Editing an antibody Fv against a Microgenomates nucleotidyltransferase

The target, a nucleotidyltransferase from the Microgenomates group (possibly one domain of it): MSDKRKDYRLYLLDIKSSCAKISKYTKGISETNFKKDHKTVDAVIKNLEVIGEAASKILPQIREKTHEIEWGKIVSMRNKLIHEYFDLNVDIVWETVTKDIPALKKQVNQALKK

The starting antibody Fv: VH: EVQLVESGGGVVQPGGSLRLSCAASGFDILFYSIHWVRQAPGKGLEWVSVIIYYKGKRYYADSVKGRFSISRDDSKNSLYLQMNSLRTEDTALYYCAKVPPAVIRFMGKKPSKDYVWGQGTTVTVSS VL: QSVLTQPPSASGTPGQRVTISCSGSSSNIGGSGVNWYQQLPGTAPKLLIYSGDKRSSGVPDRFSGSKSGTSASLAISGLQSEDEADYYCAAYDKSRGKVFGGGTKLTVL

Backbone model:
């Protein structure tokens, strides 16, 4: 049987990896160039889906130990992204990349130290 | 200032065609989903069509599929609705609108402003 | 007509609290944020509430929204005569795109 703490750590590592990919794909890019770069935008969105999928697999009682992470919002965003008719605001994607992803990286790294 | 201005409405016979325009100012129309919504005289709001930012996919209400075509022109910062095979039930005030997105940030607040509707352009389909 | 169901009318007196319901399904309200619009006579709709419970800029805090399951509600407390308008709920539907309720005509008595 797997240890629940081992399962939790594996999902945190998946989130960390996808955050790192998003940061790598968008390193040094201007807002204007990002908005026009459909390949990079698509890669970012796919990694946001991976982050949300991994977050959805973390048990609720484990989430309570990492209050600073906005688990409900992360899972909700993924659920909206997989619908065919989703209405995506480019400013939301850019702010997610430049503000939310760096914050999530810090929070995940801190959670991995425990 | 964010604004949307519709034009191109008029009176046509059933079976006729019209092309509506929606000129955007204060933002780049390419990066946002802009909707067409109509309101028949004395009736409620009915969604018509959207072209979305992500992959430029286009969606239509069942009532207009196959007859209406949405498009945009980045160089003119404008959205268009080509309306063919018009019917009397297409008679309405047609709005274009920049509305709140379905997807939100997972760690922050959405912008709470710059969601606007134009004043509308009237389409009358009668014999 | 509309995928989302609203009462066709509502009324109240100044100072009272009025609620307007919006009923949908798992294919729309169940998985989507709900927007509320106010339409004064002869004007374009104005956004009041987005994402179910968030007020748009400049909207007084006496307007509030809530969502539970496949239903949503707009509440107006401290009712004022200028609140007399048509009110529409809107949501994203998996198969139909954006959908509106049929509208509620609010009368302030």
């Amino acid at each position: 049987m797997s240890d629940k703490r081992k399962d939790y750590r594996l999902y945190l590592l998946d989130i960390k990896s996808s955050c790192a990919k998003i940061s790598k794909y968008t390193k040094g890019i201007s807002e204007t160039n990002f908005k026009k770069d459909h390949k990079t935008v698509d890669a970012v969105i796919k990694n946001l889906e991976v982050i949300g999928e991994a977050a959805s697999k973390i048990l609720p009682q484990i989430r309570e130990k990492t209050h600073e992470i906005e688990w409900g919002k992360i899972v909700s965003m993924r659920n909206k992204l997989i619908h065919e008719y989703f209405d995506l605001n480019v400013d939301i994607v850019w702010e997610t990349v430049t503000k939310d992803i760096p914050a999530l990286k810090k929070q995940v790294n801190q959670a991995l130290k425990k | 200032e964010v604004q949307l201005v519709e034009s191109g409405g008029g009176v046509v016979q059933p079976g006729g065609s019209l092309r509506l325009s929606c000129a955007a100012s204060g933002f780049d129309i390419l990066f946002y989903s802009i909707h067409w919504v109509r309101q028949a005289p004395g009736k409620g709001l009915e969604w018509v069509s959207v072209i979305i930012y992500y992959k430029g996919k286009r969606y239509y209400a069942d009532s207009v599929k196959g007859r209406f075509s949405i498009s945009r022109d980045d160089s003119k910062n404008s959205l268009y609705l080509q309306m063919n095979s018009l019917r009397t039930e297409d008679t309405a005030l047609y709005y274009c609108a920049k509305v709140p997105p379905a997807v939100i940030r997972f760690m922050g607040k959405k912008p709470s402003k710059d969601y606007v509707w134009g004043q509308g352009t009237t389409v009358t389909v009668s014999s | 007509q509309s995928v989302l169901t609203q009462p066709p009318s509502a009324s109240g007196t100044p100072g009272q609290r009025v609620t307007i319901s919006c009923s949908g399904s798992s294919s729309n309200i169940g998985g989507s944020g709900v927007n509320w619009y106010q339409q004064l006579p002869g004007t374009a709709p104005k956004l009041l509430i987005y994402s179910g419970d968030k007020r748009s800029s400049g909207v007084p805090d006496r307007f509030s929204g809530s969502k539970s399951g496949t239903s949503a509600s707009l509440a107006i407390s401290g009712l004022q005569s200028e609140d007399e308008a048509d009110y529409y709920c809107a949501a994203y539907d998996k198969s139909r795109g954006k959908v509106f309720g049929g509208g509620t005509k609010l009368t302030v008595l």

The site comprised several target helices and a loop spanning Tyr85 to Asn89. Heavy-chain CDR-H1 and CDR-H2 lay near target Lys35, Asp42 and Val90, while CDR-H3 reached from the loop to Met77, Glu95 and Asp100. Numbering is sequential along each chain. All structures and binding outcomes here are predictions, with no experiment behind them. Each variant was made from, and compared with, the baseline, meaning the best design so far.

Heavy-chain p.Pro100Gly left the score essentially unchanged. Both residues only grazed target Asp87, so the proline ring seemed to offer little directly, although neighboring heavy-chain Pro101 lost its contact with target Asn89. The baseline stayed.

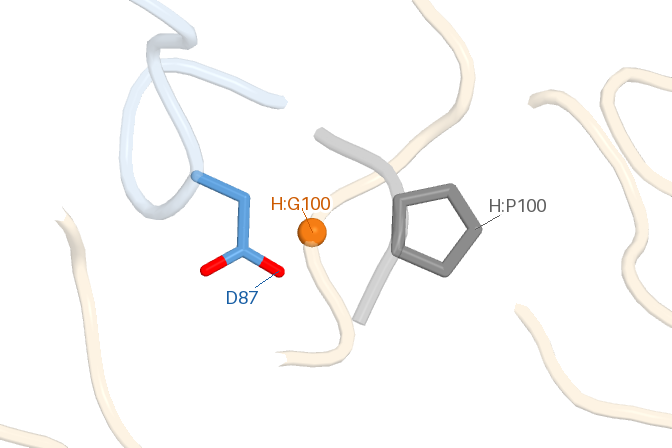
Heavy-chain p.Pro100Gly near target Asp87, with the old binder laid onto the new pose, the old side chain gray, the new orange and target residues blue. Dashes in these pictures mark polar contacts in a single prediction; only those that persist from model to model count as bonds in the text.

Heavy-chain p.Pro101Gly was predicted to bind more tightly. Proline had rested against target Asn89 and Ile92, whereas glycine hardly reached them. Lost packing does not explain a gain, but a freer backbone may have helped CDR-H3 settle. This became the baseline.

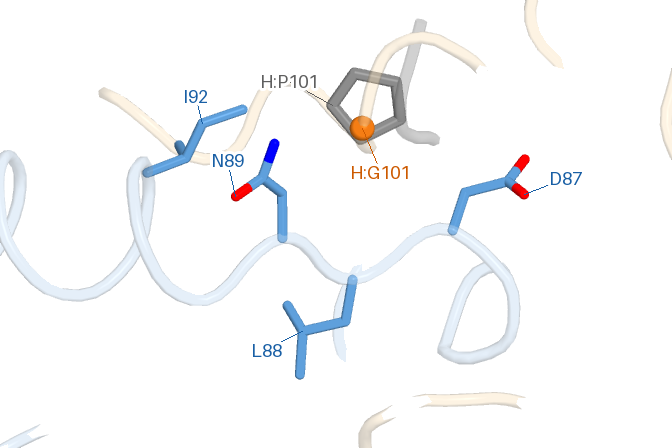
Heavy-chain p.Pro101Gly beside target Asp87, Asn89 and Ile92.

Heavy-chain p.Tyr32His + light-chain p.Gly33Ser was superior by the score. Histidine gave up tyrosine's packing on target Asn89 and Asp91 and its hydrogen bond to Asp91. The light-chain serine, where glycine had made little contact, hydrogen-bonded to target Glu84 through both backbone and side chain. A hydroxyl suits a carboxylate, but neither edit was tested alone. Both were kept.

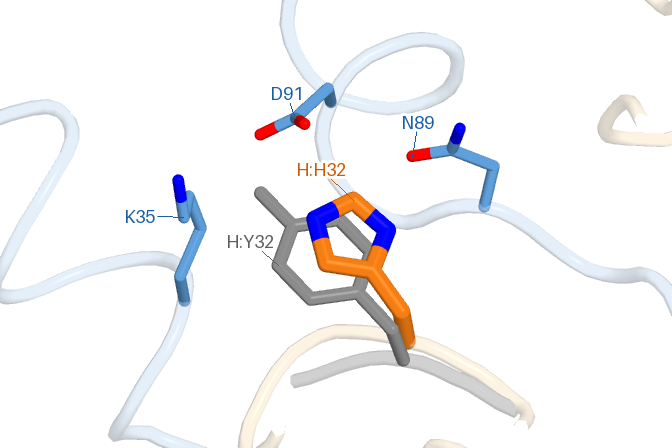
Heavy-chain p.Tyr32His near target Lys35, Asn89 and Asp91.

Heavy-chain p.Tyr54Val + p.Val103Gly was far inferior by the score. Tyr54 had covered target Asp42, Ile45 and Leu88, and the Val103 backbone had hydrogen-bonded to target Lys80. The variant could not be placed reliably, so its contacts were unknown. Valine may have been too short, or glycine too flexible. The pair was dropped.

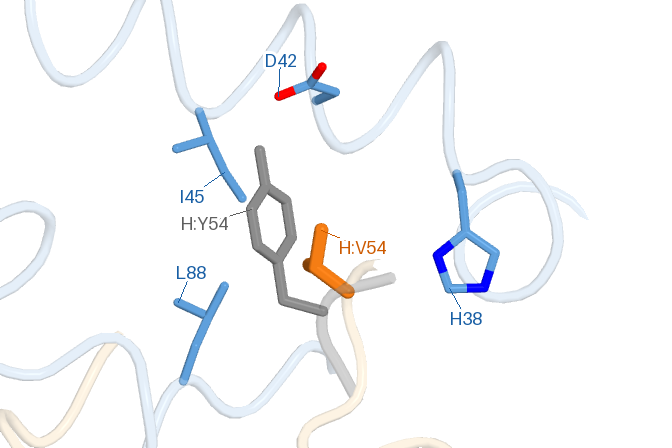
Heavy-chain p.Tyr54Val near target Asp42, Ile45 and Leu88, with the variant laid onto the earlier design's pose.

Tighter binding was predicted for heavy-chain p.Ala102Val + light-chain p.Gly31Asn. Valine retained alanine's backbone hydrogen bond with target Asp87 and added packing against target Lys80 and Glu84. Asparagine leaned on target His83, which glycine had only brushed. Filling these gaps plausibly outweighed the contacts that heavy-chain Ile104 and Arg105 lost with target Ile92. Both edits joined the baseline.

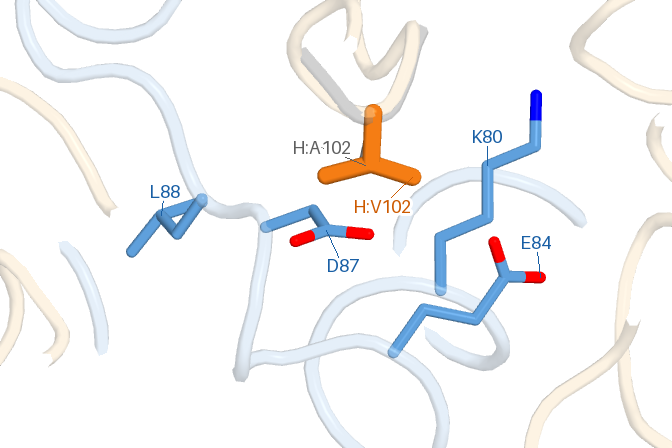
Heavy-chain p.Ala102Val among target Lys80, Glu84, Asp87 and Leu88.

Heavy-chain p.Val103Asn proved superior by the score and was carried forward. The backbone hydrogen bond to target Lys80 persisted, and heavy-chain Arg105 regained its packing on target Ile92. Asparagine made no new contact itself, so any benefit was probably indirect, perhaps through loop shape.

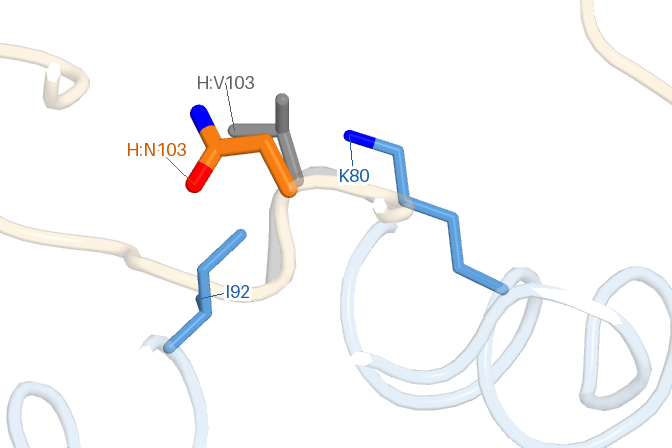
Heavy-chain p.Val103Asn with target Lys80 and Ile92.

Heavy-chain p.Ile104Trp + p.Arg105Asn was predicted to bind much more weakly. Tryptophan kept isoleucine's contacts with target Met77, Leu81 and Val93, adding Ile92 and a hydrogen bond to Thr96. Asparagine, short and neutral, lost arginine's packing and its salt bridges to target Glu95 and Asp100. Lost charge pairing was a likely cause, though tryptophan's bulk could have contributed. Neither edit was kept.

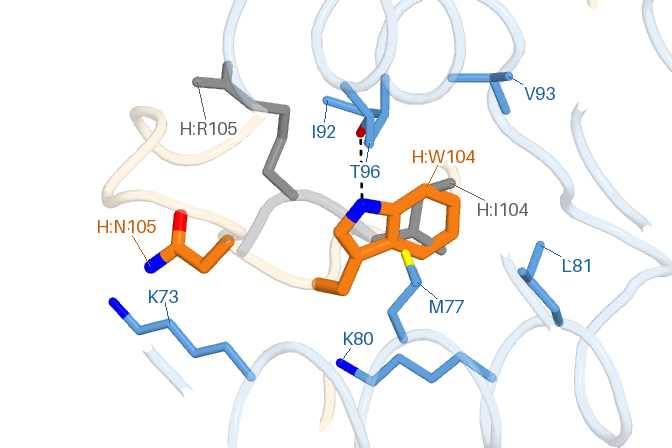
Heavy-chain p.Ile104Trp + p.Arg105Asn near target Met77, Leu81, Ile92, Val93 and Thr96.

Heavy-chain p.Phe106Ala scored far below the baseline and was discarded. Phenylalanine had nestled among target Lys73, Ile74, Met77, Thr96, Asp100 and Leu104. Alanine preserved the backbone hydrogen bond to Asp100 but packed only against Ile74. This single edit suggested that the ring's filling of a largely nonpolar pocket mattered greatly.

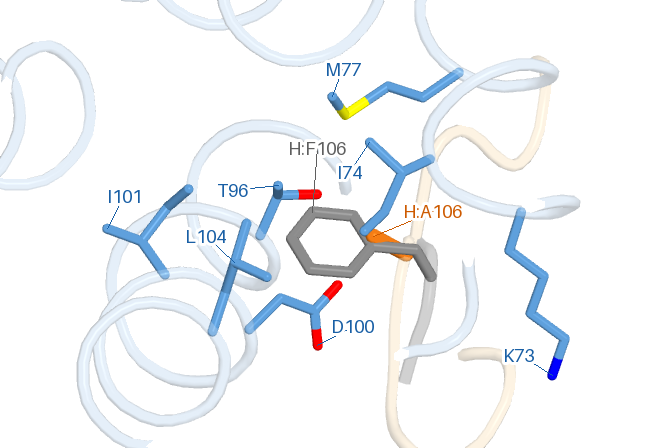
Heavy-chain p.Phe106Ala among target Lys73, Ile74, Met77, Thr96, Asp100 and Leu104.

Much weaker binding was predicted for heavy-chain p.Tyr53Ser + p.Phe106Ser. Ser53 lost tyrosine's hydrogen bond to the target Lys35 backbone and its packing on His38 and Val90. Ser106 scarcely touched the pocket and lacked the backbone bond to target Asp100. Given the alanine result, removing Phe106 might have sufficed, leaving the share of Tyr53 uncertain. The baseline stood.

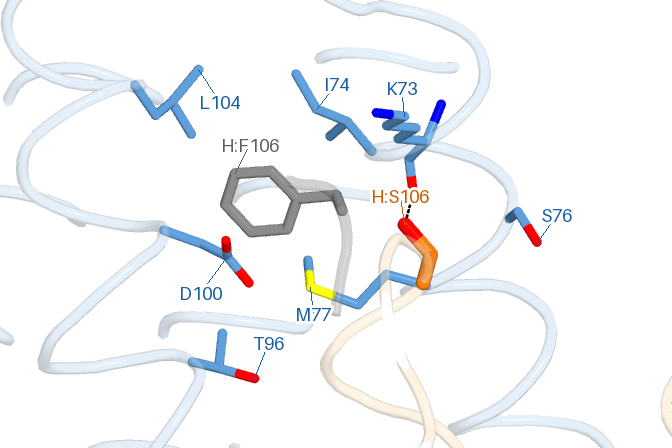
Heavy-chain p.Phe106Ser near target Lys73, Ile74, Met77 and Asp100.

Heavy-chain p.Arg105Gln + light-chain p.Asn31Ser was markedly inferior by the score and was set aside. Light-chain serine still contacted target His83, as asparagine had. Glutamine, however, only skimmed target Ile92, Glu95, Thr96 and Asp100, and both salt bridges vanished. This again pointed toward a long, positive side chain at heavy-chain 105, despite nearby target Lys99.

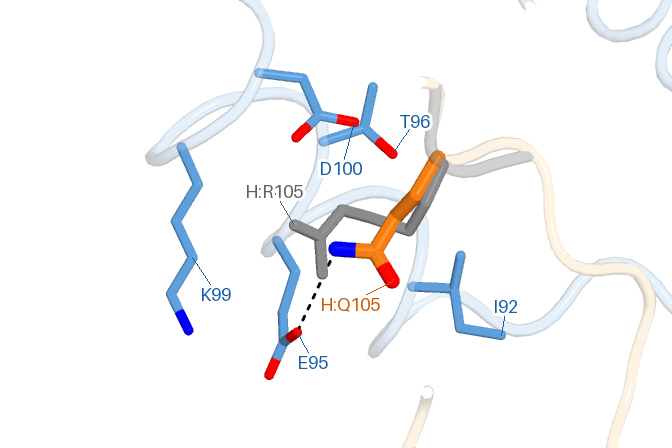
Heavy-chain p.Arg105Gln near target Ile92, Glu95, Lys99 and Asp100.

Heavy-chain p.Met107Asp + light-chain p.Tyr92Phe was about level with the baseline, which was retained. Aspartate lost methionine's backbone bond to target Asp100 and its packing on Ala103 and Leu104, and brought a like charge close to Asp100. Phenylalanine stayed against target Glu84 and Phe86 but lost tyrosine's hydrogen bond to Asp87. The contacts did not explain why these losses cost so little.

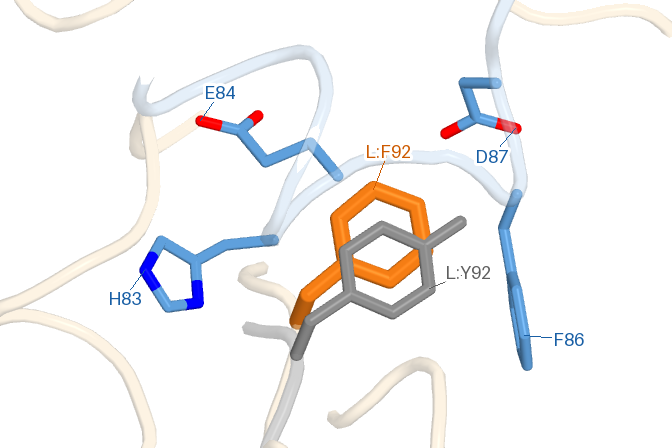
Light-chain p.Tyr92Phe beside target Glu84, Phe86 and Asp87.

Heavy-chain p.Tyr54Phe + p.Tyr59Phe made no clear difference to predicted binding. Phe54 kept target Ile45 and Leu88 but released Asp42, while Phe59 kept target Phe86 but released Tyr85. Both hydroxyls appeared dispensable while the rings remained. The baseline was unchanged.

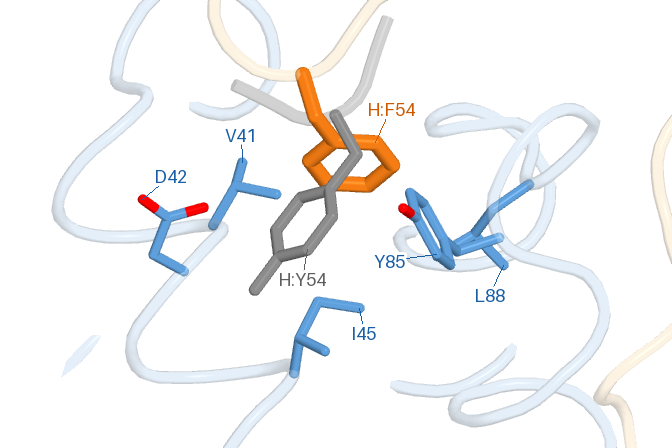
Heavy-chain p.Tyr54Phe near target Asp42, Ile45 and Leu88.

Heavy-chain p.Tyr54Arg + p.Lys113Asp was predicted to bind more tightly. Arginine preserved the packing on target Ile45 and Leu88 and formed a salt bridge with Asp42, its long stem and charged tip suiting this mixed patch. Asp113 hydrogen-bonded to target Asn89, where lysine had held no stable contact. Either could have driven the gain, and both entered the baseline.

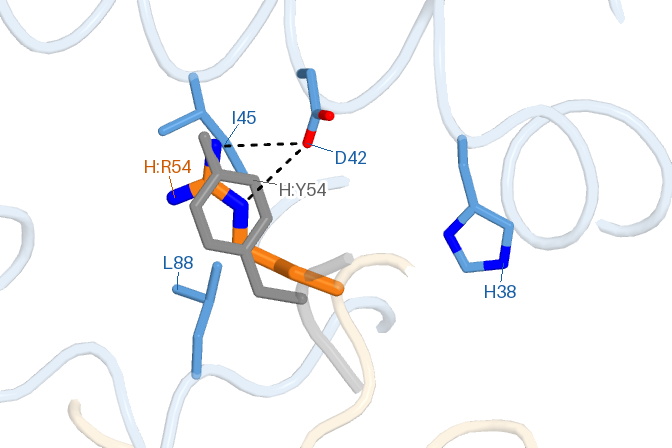
Heavy-chain p.Tyr54Arg with target Asp42, Ile45 and Leu88.

Heavy-chain p.Tyr53Met + p.Ile104Trp came out far inferior by the score. Methionine lost the hydrogen bond to the target Lys35 backbone and shifted from His38 and Val41 toward Leu88 and Asn89, while heavy-chain Lys55 lost its salt bridge to target Asp42. Tryptophan again touched more of the target than isoleucine had, but it may have crowded the interface. The two effects could not be separated, and both edits were dropped.

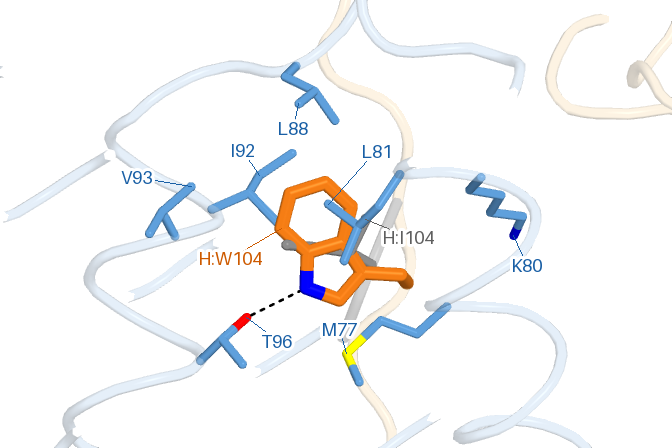
Heavy-chain p.Ile104Trp among target Met77, Leu81, Leu88, Ile92, Val93 and Thr96.

Heavy-chain p.Ser33Trp + p.Gly101Lys was predicted to bind far more weakly and was rejected. Tryptophan traded serine's hydrogen bond to the target Phe86 backbone for packing on Phe86 and Leu88. Lysine pressed against target Asn89 and Ile92, which glycine had left nearly untouched. Heavy-chain Arg54 lost its salt bridge to target Asp42, suggesting that the added bulk disturbed the fit.

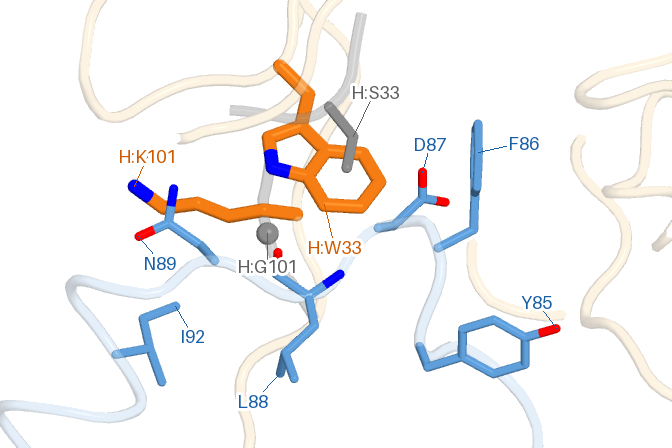
Heavy-chain p.Ser33Trp + p.Gly101Lys around target Phe86, Leu88, Asn89 and Ile92.

The best design carried heavy-chain p.Tyr32His + p.Tyr54Arg + p.Pro101Gly + p.Ala102Val + p.Val103Asn + p.Lys113Asp and light-chain p.Gly31Asn + p.Gly33Ser. It was far superior to the start by the score, and its interface was modelled with confidence.

Its sequence: VH: EVQLVESGGGVVQPGGSLRLSCAASGFDILFHSIHWVRQAPGKGLEWVSVIIYRKGKRYYADSVKGRFSISRDDSKNSLYLQMNSLRTEDTALYYCAKVPGVNIRFMGKKPSDDYVWGQGTTVTVSS VL: QSVLTQPPSASGTPGQRVTISCSGSSSNIGNSSVNWYQQLPGTAPKLLIYSGDKRSSGVPDRFSGSKSGTSASLAISGLQSEDEADYYCAAYDKSRGKVFGGGTKLTVL

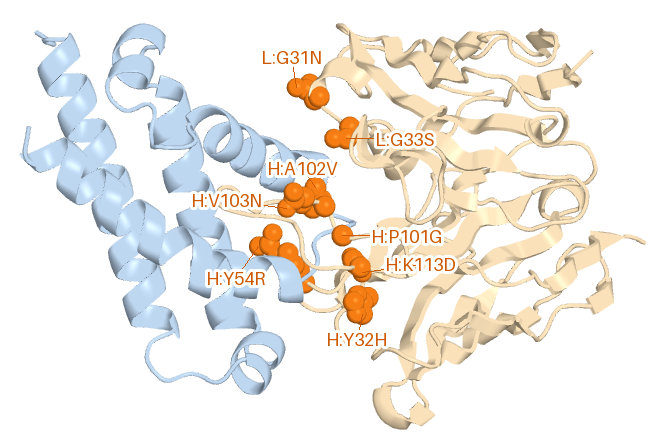
The whole final complex, with the target pale blue, the binder pale orange and side chains that differ from the start as orange spheres.

The predictions favored an interface anchored by CDR-H3. The clearest need was a large nonpolar side chain, here phenylalanine, at heavy-chain 106 against target Ile74, Met77 and Leu104. Paired edits also supported arginine at heavy-chain 105 for target Glu95 and Asp100. Single edits favored glycine at heavy-chain 101 and asparagine at 103.

With less certainty, they favored heavy-chain Tyr53 reaching the target Lys35 backbone, and a long or aromatic residue at heavy-chain 54 over target Ile45 and Leu88, with arginine also engaging Asp42. Heavy-chain Val102 and Asp113 and light-chain Asn31 and Ser33 added useful-looking contacts around the target loop. The changes to avoid were shrinking heavy-chain 106 and, on evidence from pairs, neutralizing 105, replacing Tyr53, placing tryptophan at 104 or enlarging 33 and 101 together. Extra contacts did not reliably bring tighter predicted binding when existing hydrogen bonds and salt bridges were lost.